The target is a recombinase family protein from Alphaproteobacteria. Its binding site spans helices, strands and loops, mixing nonpolar side chains with polar and charged ones.

Target sequence: MSGSGKAVGFYWTLPVPWVGFTQLPKDVDDAANSSLTIRYQRDLIRRYAKDHRLVLVHEAAYLEIEPDRGSEHVRDALRKVGQVCHAHHAVLLIVDFSEVQGWRSHHSLLDWARSGGVDVRLIYPDPITMEGKSFDPHQHFSDWRQRQQEWSDGKAGRAEASRAEATRLRGAGLSFVAISKHLNANGLPSLTGKPWTPDNLRKLLSKEADGE

The binder is a helical miniprotein of 94 residues, starting as: RELSAAEHYQELVKARRSGENEEAFEEKVRKAAEDLIDQLREKIKNGESAASIFSFSFEASMFLKSLQWLSLSVSEEVEKFEDELLEVLEEAES

The predicted pose of the binder on its target:
């Protein structure tokens, strides 16, 4: 058997705010159980390392800050795994999702990878079997785009629902504190999905009164 | 106490991490979906506003559609619950 090199895996995904998926466990296996996107990357990269006789000495999972794009924030996570790569003389393995869905391009990640500071190998996102079923990254991210668009398109309707309920309760004499508690308890969050506060609720209802 | 769609999703994430087999996980998904539909029925029965009904049903629908990002094994069953959610809303409108 020939000798083996060393590798580090870096896995990343976008948040899913409409189900509250905005945090990711640091442990990679816990992260993979929280996200099929992370699990896909982990399984593909582990298979790649095995097939190329690379010892996978470290793995890291990263969650972006916005649901629709990569960010410069990734550079802090990449600096950390780059330090591990240098310490072990390891190649960094990253799946390049732009190969199946152009909107999944991560310009900051790709620019960092091209900088030449670390030996990076960009991996084609092949379909794989997971949980006894075929996982097709093209279909997965096409579905993701559609759901993100539905959530975005629904903002006006959610805002109107919250405004209508707040107006009804204000007309019934409830305080802004009571109204904010009611909206939060009954699944009527603000347009951004954050809980209502008395201050942001008062601002919403003040604008309505001005615009008669 | 009643769990929101996001809280149900987090409980399913915990269940997935505990290493339950796929059948046990699917049963937890079924129970979460049934709970959200039951909550919607109760909101309608109690005469909650159209705004409250709309917001709750939208979040439940997005929850159901998002389960495919947690497990591949539940996708067909999710379609059944999405249809049930719509039936409940249609009955409320008639």
């Amino acid at each position: 058997m020939s000798g083996s090199g060393k590798a580090v895996g870096f896995y990343w995904t976008l948040p899913v705010p409409w189900v509250g998926f905005t945090q990711l466990p640091k442990d990679v296996d816990d992260a993979a159980n929280s996200s099929l996107t992370i699990r896909y990357q982990r399984d593909l990269i582990r298979r790649y390392a095995k097939d190329h006789r690379l010892v996978l000495v470290h793995e890291a999972a990263y969650l972006e800050i916005e649901p629709d794009r990569g960010s410069e924030h990734v550079r802090d996570a990449l600096r950390k795994v780059g330090q591990v790569c240098h310490a072990h003389h390891a190649v960094l393995l990253i799946v390049d999702f732009s190969e199946v869905q152009g909107w999944r391009s991560h310009h900051s990640l790709l620019d960092w990878a091209r900088s030449g500071g670390v030996d990076v190998r960009l991996i084609y996102p092949d379909p794989i079997t997971m949980e006894g079923k075929s996982f097709d990254p093209h279909q997965h991210f096409s579905d993701w785009r559609q759901r993100q668009q539905e959530w975005s398109d629904g903002k006006a309707g959610r805002a109107e629902a919250s405004r209508a309920e707040a107006t009804r309760l204000r007309g019934a004499g409830l305080s802004f504190v009571a109204i904010s508690k009611h909206l939060n308890a009954n699944g009527l969050p603000s347009l951004t999905g954050k809980p209502w506060t008395p201050d942001n609720l008062r601002k919403l209802l003040s604008k309505e009164a001005d615009g008669e | 106490r009643e769990l929101s769609a996001a809280e149900h999703y987090q409980e399913l994430v915990k269940a997935r991490r505990s290493g339950e087999n796929e059948e046990a996980f699917e049963e937890k998904v079924r129970k979460a979906a049934e709970d959200l539909i039951d909550q919607l029925r109760e909101k309608i029965k109690n005469g909650e506003s159209a705004a409250s009904i709309f917001s709750f049903s939208f979040e439940a629908s997005m929850f159901l559609k998002s389960l495919q990002w947690l497990s591949l094994s539940v996708s067909e069953e999710v379609e059944k619950f999405e249809d049930e959610l719509l039936e409940v809303l249609e009955e409320a409108e008639s």

All structures and binding outcomes here come from computation, not experiment. Each mutant is compared with the parent, the best design so far.

## Mutant 1: Q10P/E22L/S73G

Under Q10P/E22L/S73G, predicted binding is worse. In the parent, binder Gln10 hydrogen-bonds to the backbone of target Gly20. Proline cannot donate that bond and may distort helix 1, but the mutant has no reliable pose, and any of its mutations could be responsible.

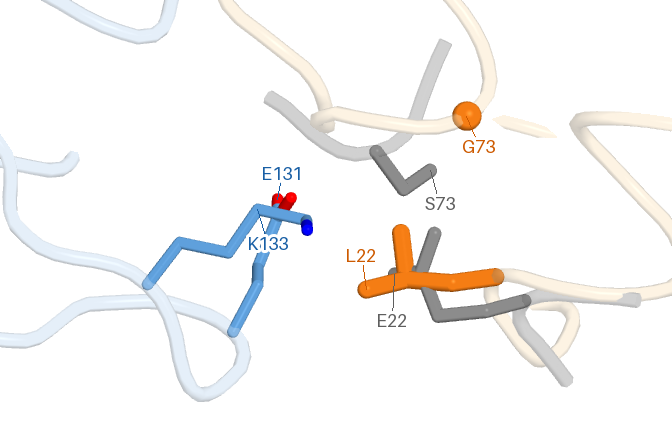
E22L and S73G, overlaid on the parent's pose near target Glu131 and Lys133, with old side chains gray, new ones orange and target residues blue. Dashes in these pictures mark polar contacts in a single prediction; a bond that most other predictions lack is treated as absent in the text.

## Mutant 2: A51I/L72Y

It seems that A51I/L72Y leaves predicted affinity lower. The parent's Ala51 rests against target Ala161, while its Leu72 nestles among target Leu36, Met130, Lys133 and Phe135. Both replacements are larger and may crowd these sites, though the mutant's placement is uncertain.

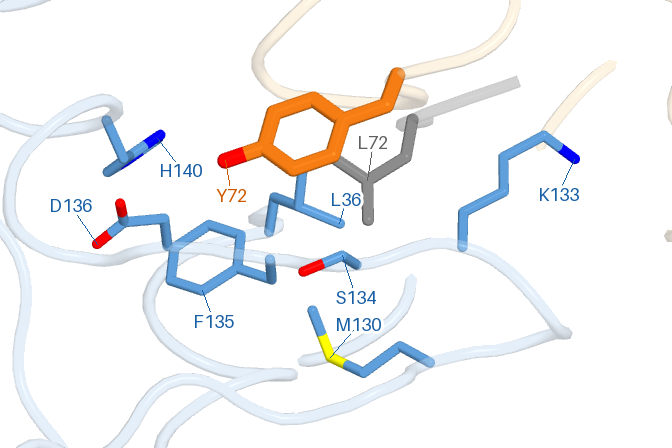
L72Y among target Leu36, Met130, Lys133 and Phe135.

## Mutant 3: L72W

With L72W included, the binder is expected to underperform the parent. No dependable complex emerges, but this time binder position 72 changes alone. The nook around target Leu36 and Met130 probably accommodates leucine more easily than a broad aromatic ring.

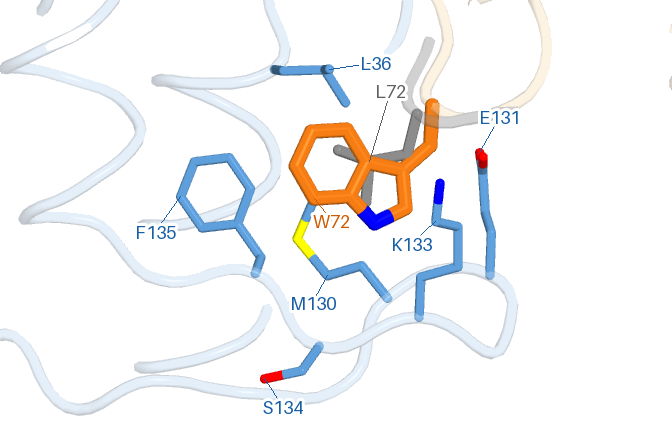
L72W among target Leu36, Met130, Glu131 and Phe135.

## Mutant 4: S73N

When S73N is modeled, the complex is stabilized, and the mutation is kept. Like serine, asparagine only grazes target Glu131 and Lys133, but the backbone of binder Leu72 gains a hydrogen bond to that lysine. A better-seated loop may outweigh the packing lost at target Gly154 and Gly157.

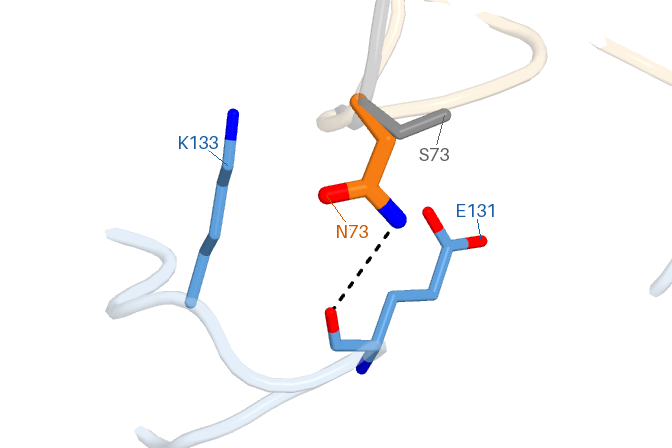
S73N beside target Glu131 and Lys133.

## Mutant 5: E22Y/S49D/N73L

Under E22Y/S49D/N73L, computed binding is far worse, with no trustworthy pose. Replacing binder Glu22 removes a like charge near target Glu131. However, S49D may introduce another near target Glu165, and N73L discards the asparagine just gained.

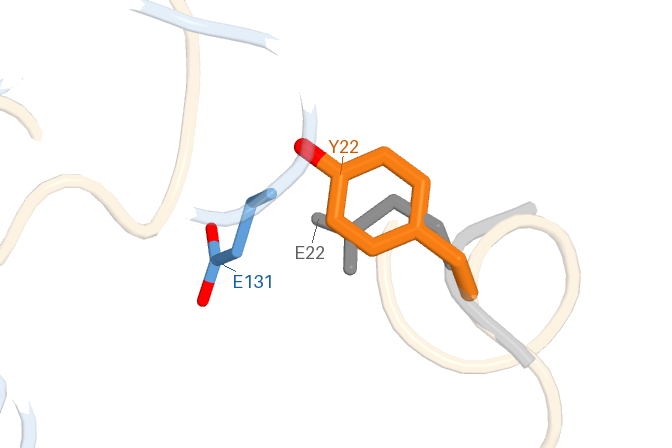
E22Y near target Glu131, overlaid on the parent's pose.

## Mutant 6: Q68L

Q68L appears to leave predicted affinity far lower. The parent's Gln68 lightly touches target Leu36, His140, Asp143 and Arg147. Leucine cannot hydrogen-bond and may suit this largely polar patch poorly, although no reliable structure confirms that.

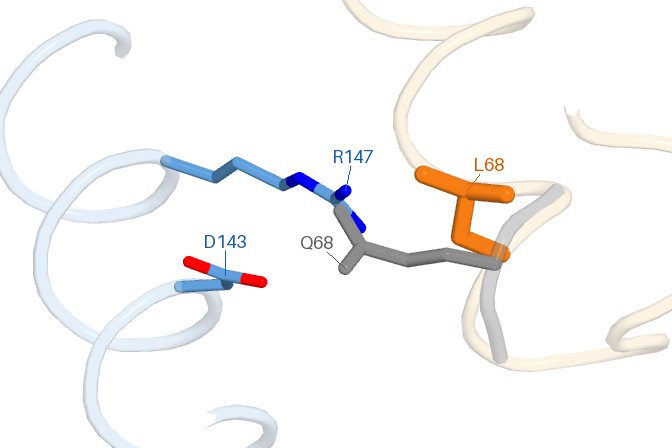
Q68L near target Asp143 and Arg147.

## Mutant 7: R17Q/F58K/W69F

With R17Q/F58K/W69F, the binder is predicted to outbind the parent, and replaces it. Binder Gln17 trades arginine's packing against target Pro25 and Asp30 for a hydrogen bond to target Ser34. The binder's smaller Phe69 loses target Trp18 and gains Asp143, while keeping Val16, His140, Trp144, Arg147 and a backbone hydrogen bond with Leu36.

Binder Lys58 gives up phenylalanine's contacts with target Trp151 and Arg158, suggesting they are dispensable. No single mutation can be credited.

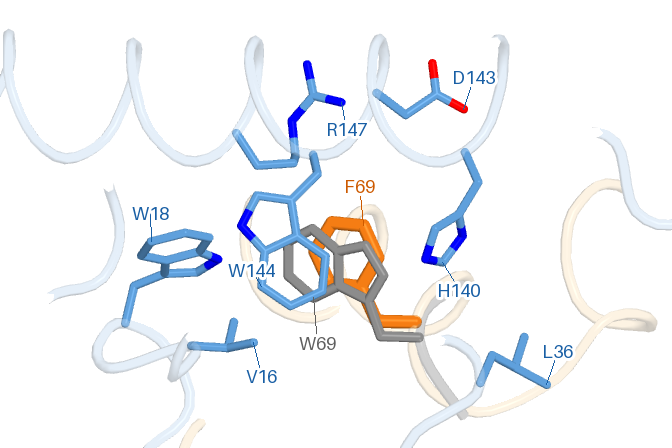
W69F among target Val16, Trp18, Trp144 and Arg147.

## Mutant 8: A6T

When A6T is modeled, the complex is greatly destabilized. Binder Ala6 sits against target Val19, whereas threonine only skims that loop. Binder Gln68 and Phe69 also lose their packing against target Asp143, so the branched side chain may be nudging the binder out of place.

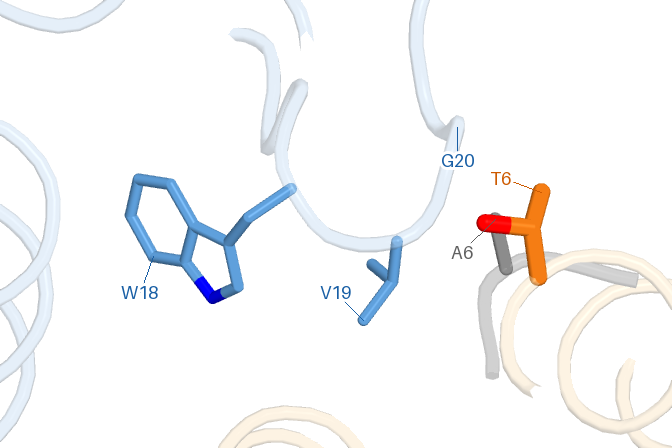
A6T beside target Trp18, Val19 and Gly20.

## Mutant 9: V13E/E22L/E48D

Under V13E/E22L/E48D, predicted binding is worse. Binder Val13 lies against target Ser34, but glutamate finds no lasting partner; binder Asp48 also lacks one. Losing valine's packing may outweigh two apparent gains at target Glu131: relief from a like charge, and a hydrogen bond from binder Asn73.

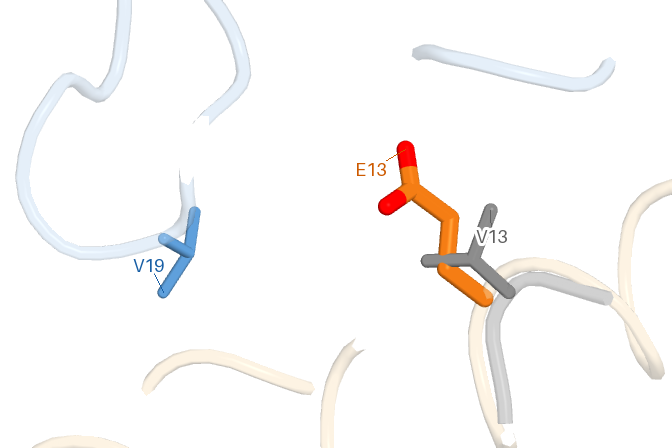
V13E with target Val19, the parent overlaid on the mutant's pose.

## Mutant 10: S52A/Q68H

It seems that S52A/Q68H leaves computed affinity higher, and both mutations carry forward. Binder Ala52 still brushes target Asn186 but no longer Leu188. Binder His68 gives up packing against target Asp143 and just reaches Leu36 and His140. These contacts do not explain the gain, though histidine, unlike leucine, keeps this position polar.

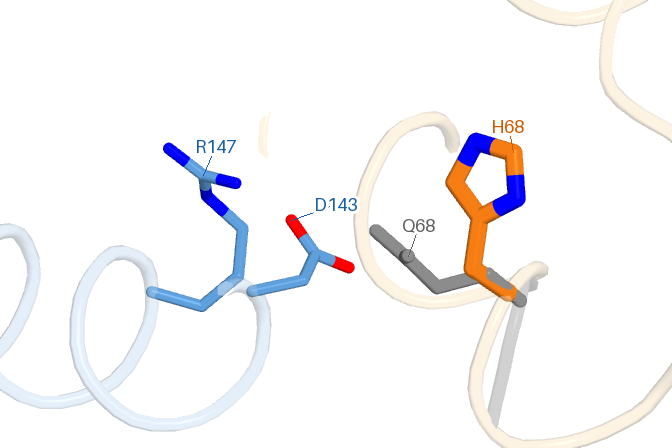
Q68H near target Asp143 and Arg147.

## Mutant 11: R16A/A51P/S61K/L70I

Carrying R16A/A51P/S61K/L70I, the binder is expected to outbind the parent, and all four are kept. Binder Ala16 sacrifices arginine's salt bridge to target Glu131 and settles against Ser34, which binder Ile70 contacts as leucine did. Binder Pro51 and Lys61 make no steady contact.

Binder Val13 gains packing against target Phe21, and binder Gln17 against target Pro25 and Ser34. A closer fit of helix 1 may explain the gain, even though binder Lys65 loses its salt bridge to target Glu150.

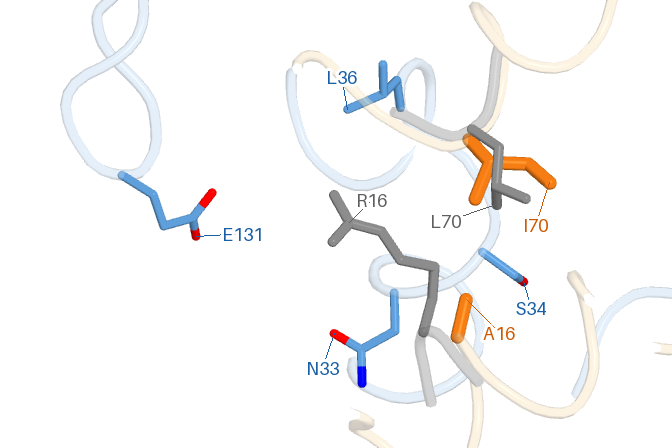
L70I and R16A with target Asn33, Ser34, Leu36 and Glu131.

## Mutant 12: A6E/E22N/K65R/S71A

When A6E/E22N/K65R/S71A is modeled, the complex is severely destabilized and its geometry becomes uncertain. The parent's Ala6 and Lys65 lean on target Val19 and Arg147, respectively. Glutamate may crowd the first site, as threonine seems to, but the four effects cannot be separated.

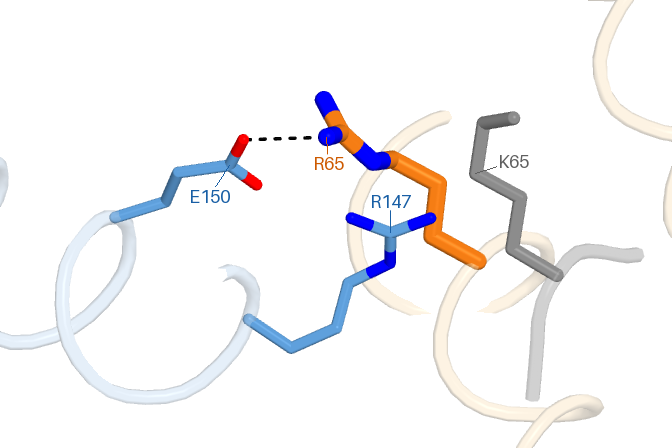
K65R near target Arg147 and Glu150.

## Mutant 13: E2P/E20V/E59N

Under E2P/E20V/E59N, predicted binding is far worse. None of these binder glutamates steadily contacts the target. Binder Asn59 gains a hydrogen bond to the backbone of target Gly187, while binder Asn73 loses packing against target Lys133. These small shifts hardly explain so large a drop.

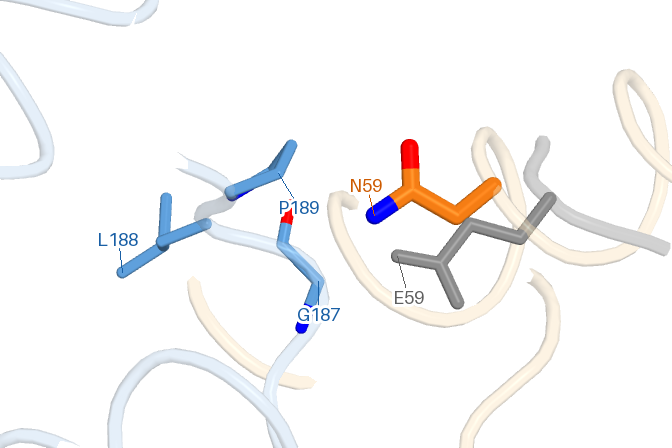
E59N beside target Gly187, Leu188 and Pro189.

## Mutant 14: A6K/S49T

A6K/S49T appears to leave modeled affinity far lower, without a credible pose. The parent's Ser49 has no stable target contact, so suspicion falls on the long, charged lysine replacing alanine against target Val19.

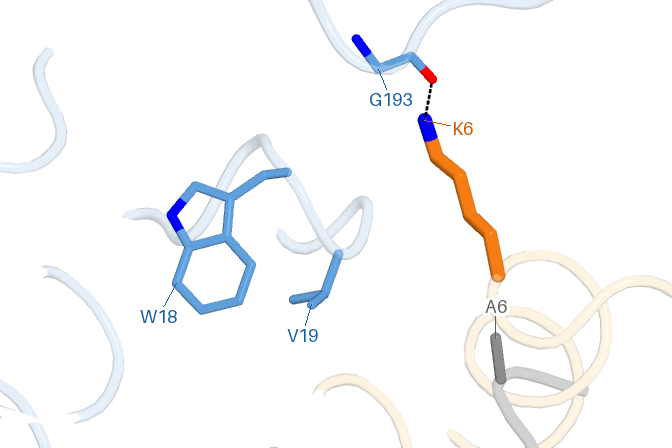
A6K with target Trp18, Val19 and Gly193.

## Mutant 15: A6M/Y9L/M62I/I70L

With A6M/Y9L/M62I/I70L, the binder is predicted to fall far short of the parent. In the parent, Ala6 and Tyr9 meet target Val19, Met62 meets target Trp18 and Arg147, and Ile70 meets target Ser34. The replacements are all nonpolar, so shape may be the problem, though the mutant cannot be placed reliably.

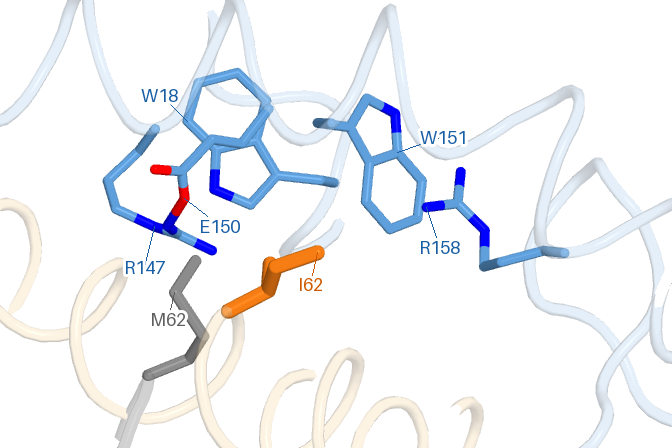
M62I among target Trp18, Arg147, Glu150 and Trp151.

## Mutant 16: K65L/E79K

When K65L/E79K is modeled, the complex is strongly destabilized. Binder Leu65 preserves lysine's packing against target Arg147, and binder position 79 has no steady contact before or after. The contacts leave this loss unexplained.

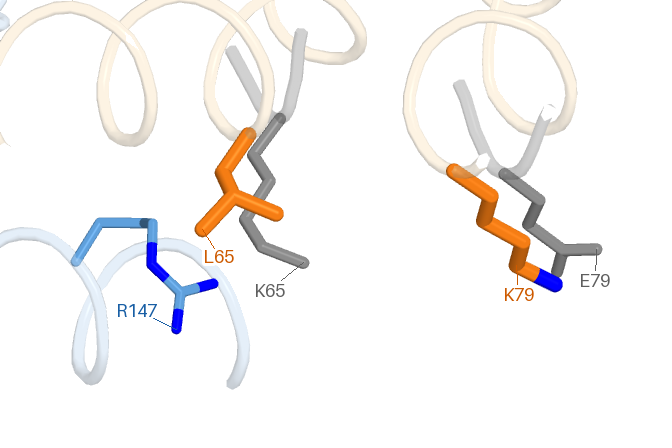
K65L and E79K, shown with target Arg147.

## Mutant 17: A16K/K65E/E82L/V88I

Under A16K/K65E/E82L/V88I, computed binding is far worse. Binder Lys16 forms a salt bridge with target Glu131 but approaches positive Arg39; binder Glu65 pairs with target Arg147 but approaches negative Glu150. Helix 1 also loses packing against target Phe21 and Pro25, while the other two mutations lie outside the interface. Repulsion and a looser fit may outweigh both bridges.

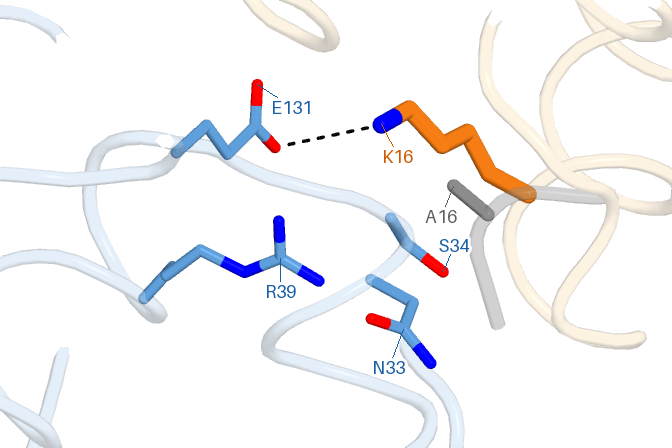
A16K with target Asn33, Ser34, Arg39 and Glu131.

## What the target favors

Mutant 11 is the best design, with a confidently modeled interface and far better predicted binding than the start. It carries R16A/R17Q/A51P/S52A/F58K/S61K/Q68H/W69F/L70I/S73N.

Final sequence: RELSAAEHYQELVKAAQSGENEEAFEEKVRKAAEDLIDQLREKIKNGESAPAIFSFSKEAKMFLKSLHFISLNVSEEVEKFEDELLEVLEEAES

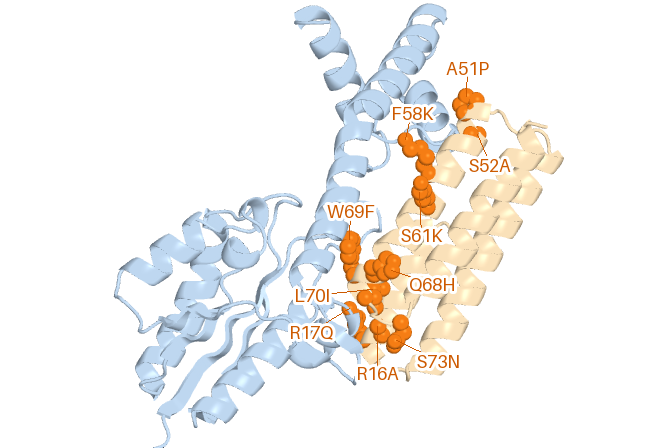
The final complex, with the target pale blue, the binder pale orange and side chains that differ from the start as orange spheres.

On binder helix 1, the predictions favor close packing. Ala6 and Tyr9 meet target Val19, while compact Val13 and Ala16 join hydrogen-bonding Gln17 around target Ser34.

On binder helix 3, the favored design sets flexible Met62 and Lys65 against target Arg147, and small, polar Ser66 hydrogen-bonds to target Trp18. The binder's aromatic Phe69 sits among target Val16, Trp144 and Arg147, and its aliphatic Ile70 covers target Ser34. In the binder's following loop, Leu72 fits against target Leu36 and Met130, and polar Asn73 hydrogen-bonds to target Lys133.

The predictions argue against enlarging binder Ala6, placing leucine at position 68, or putting aromatic rings at 72. More tentatively, since these mutations come in groups, they disfavor a charge at position 13, replacing Lys65, and salt bridges that also bring like charges together.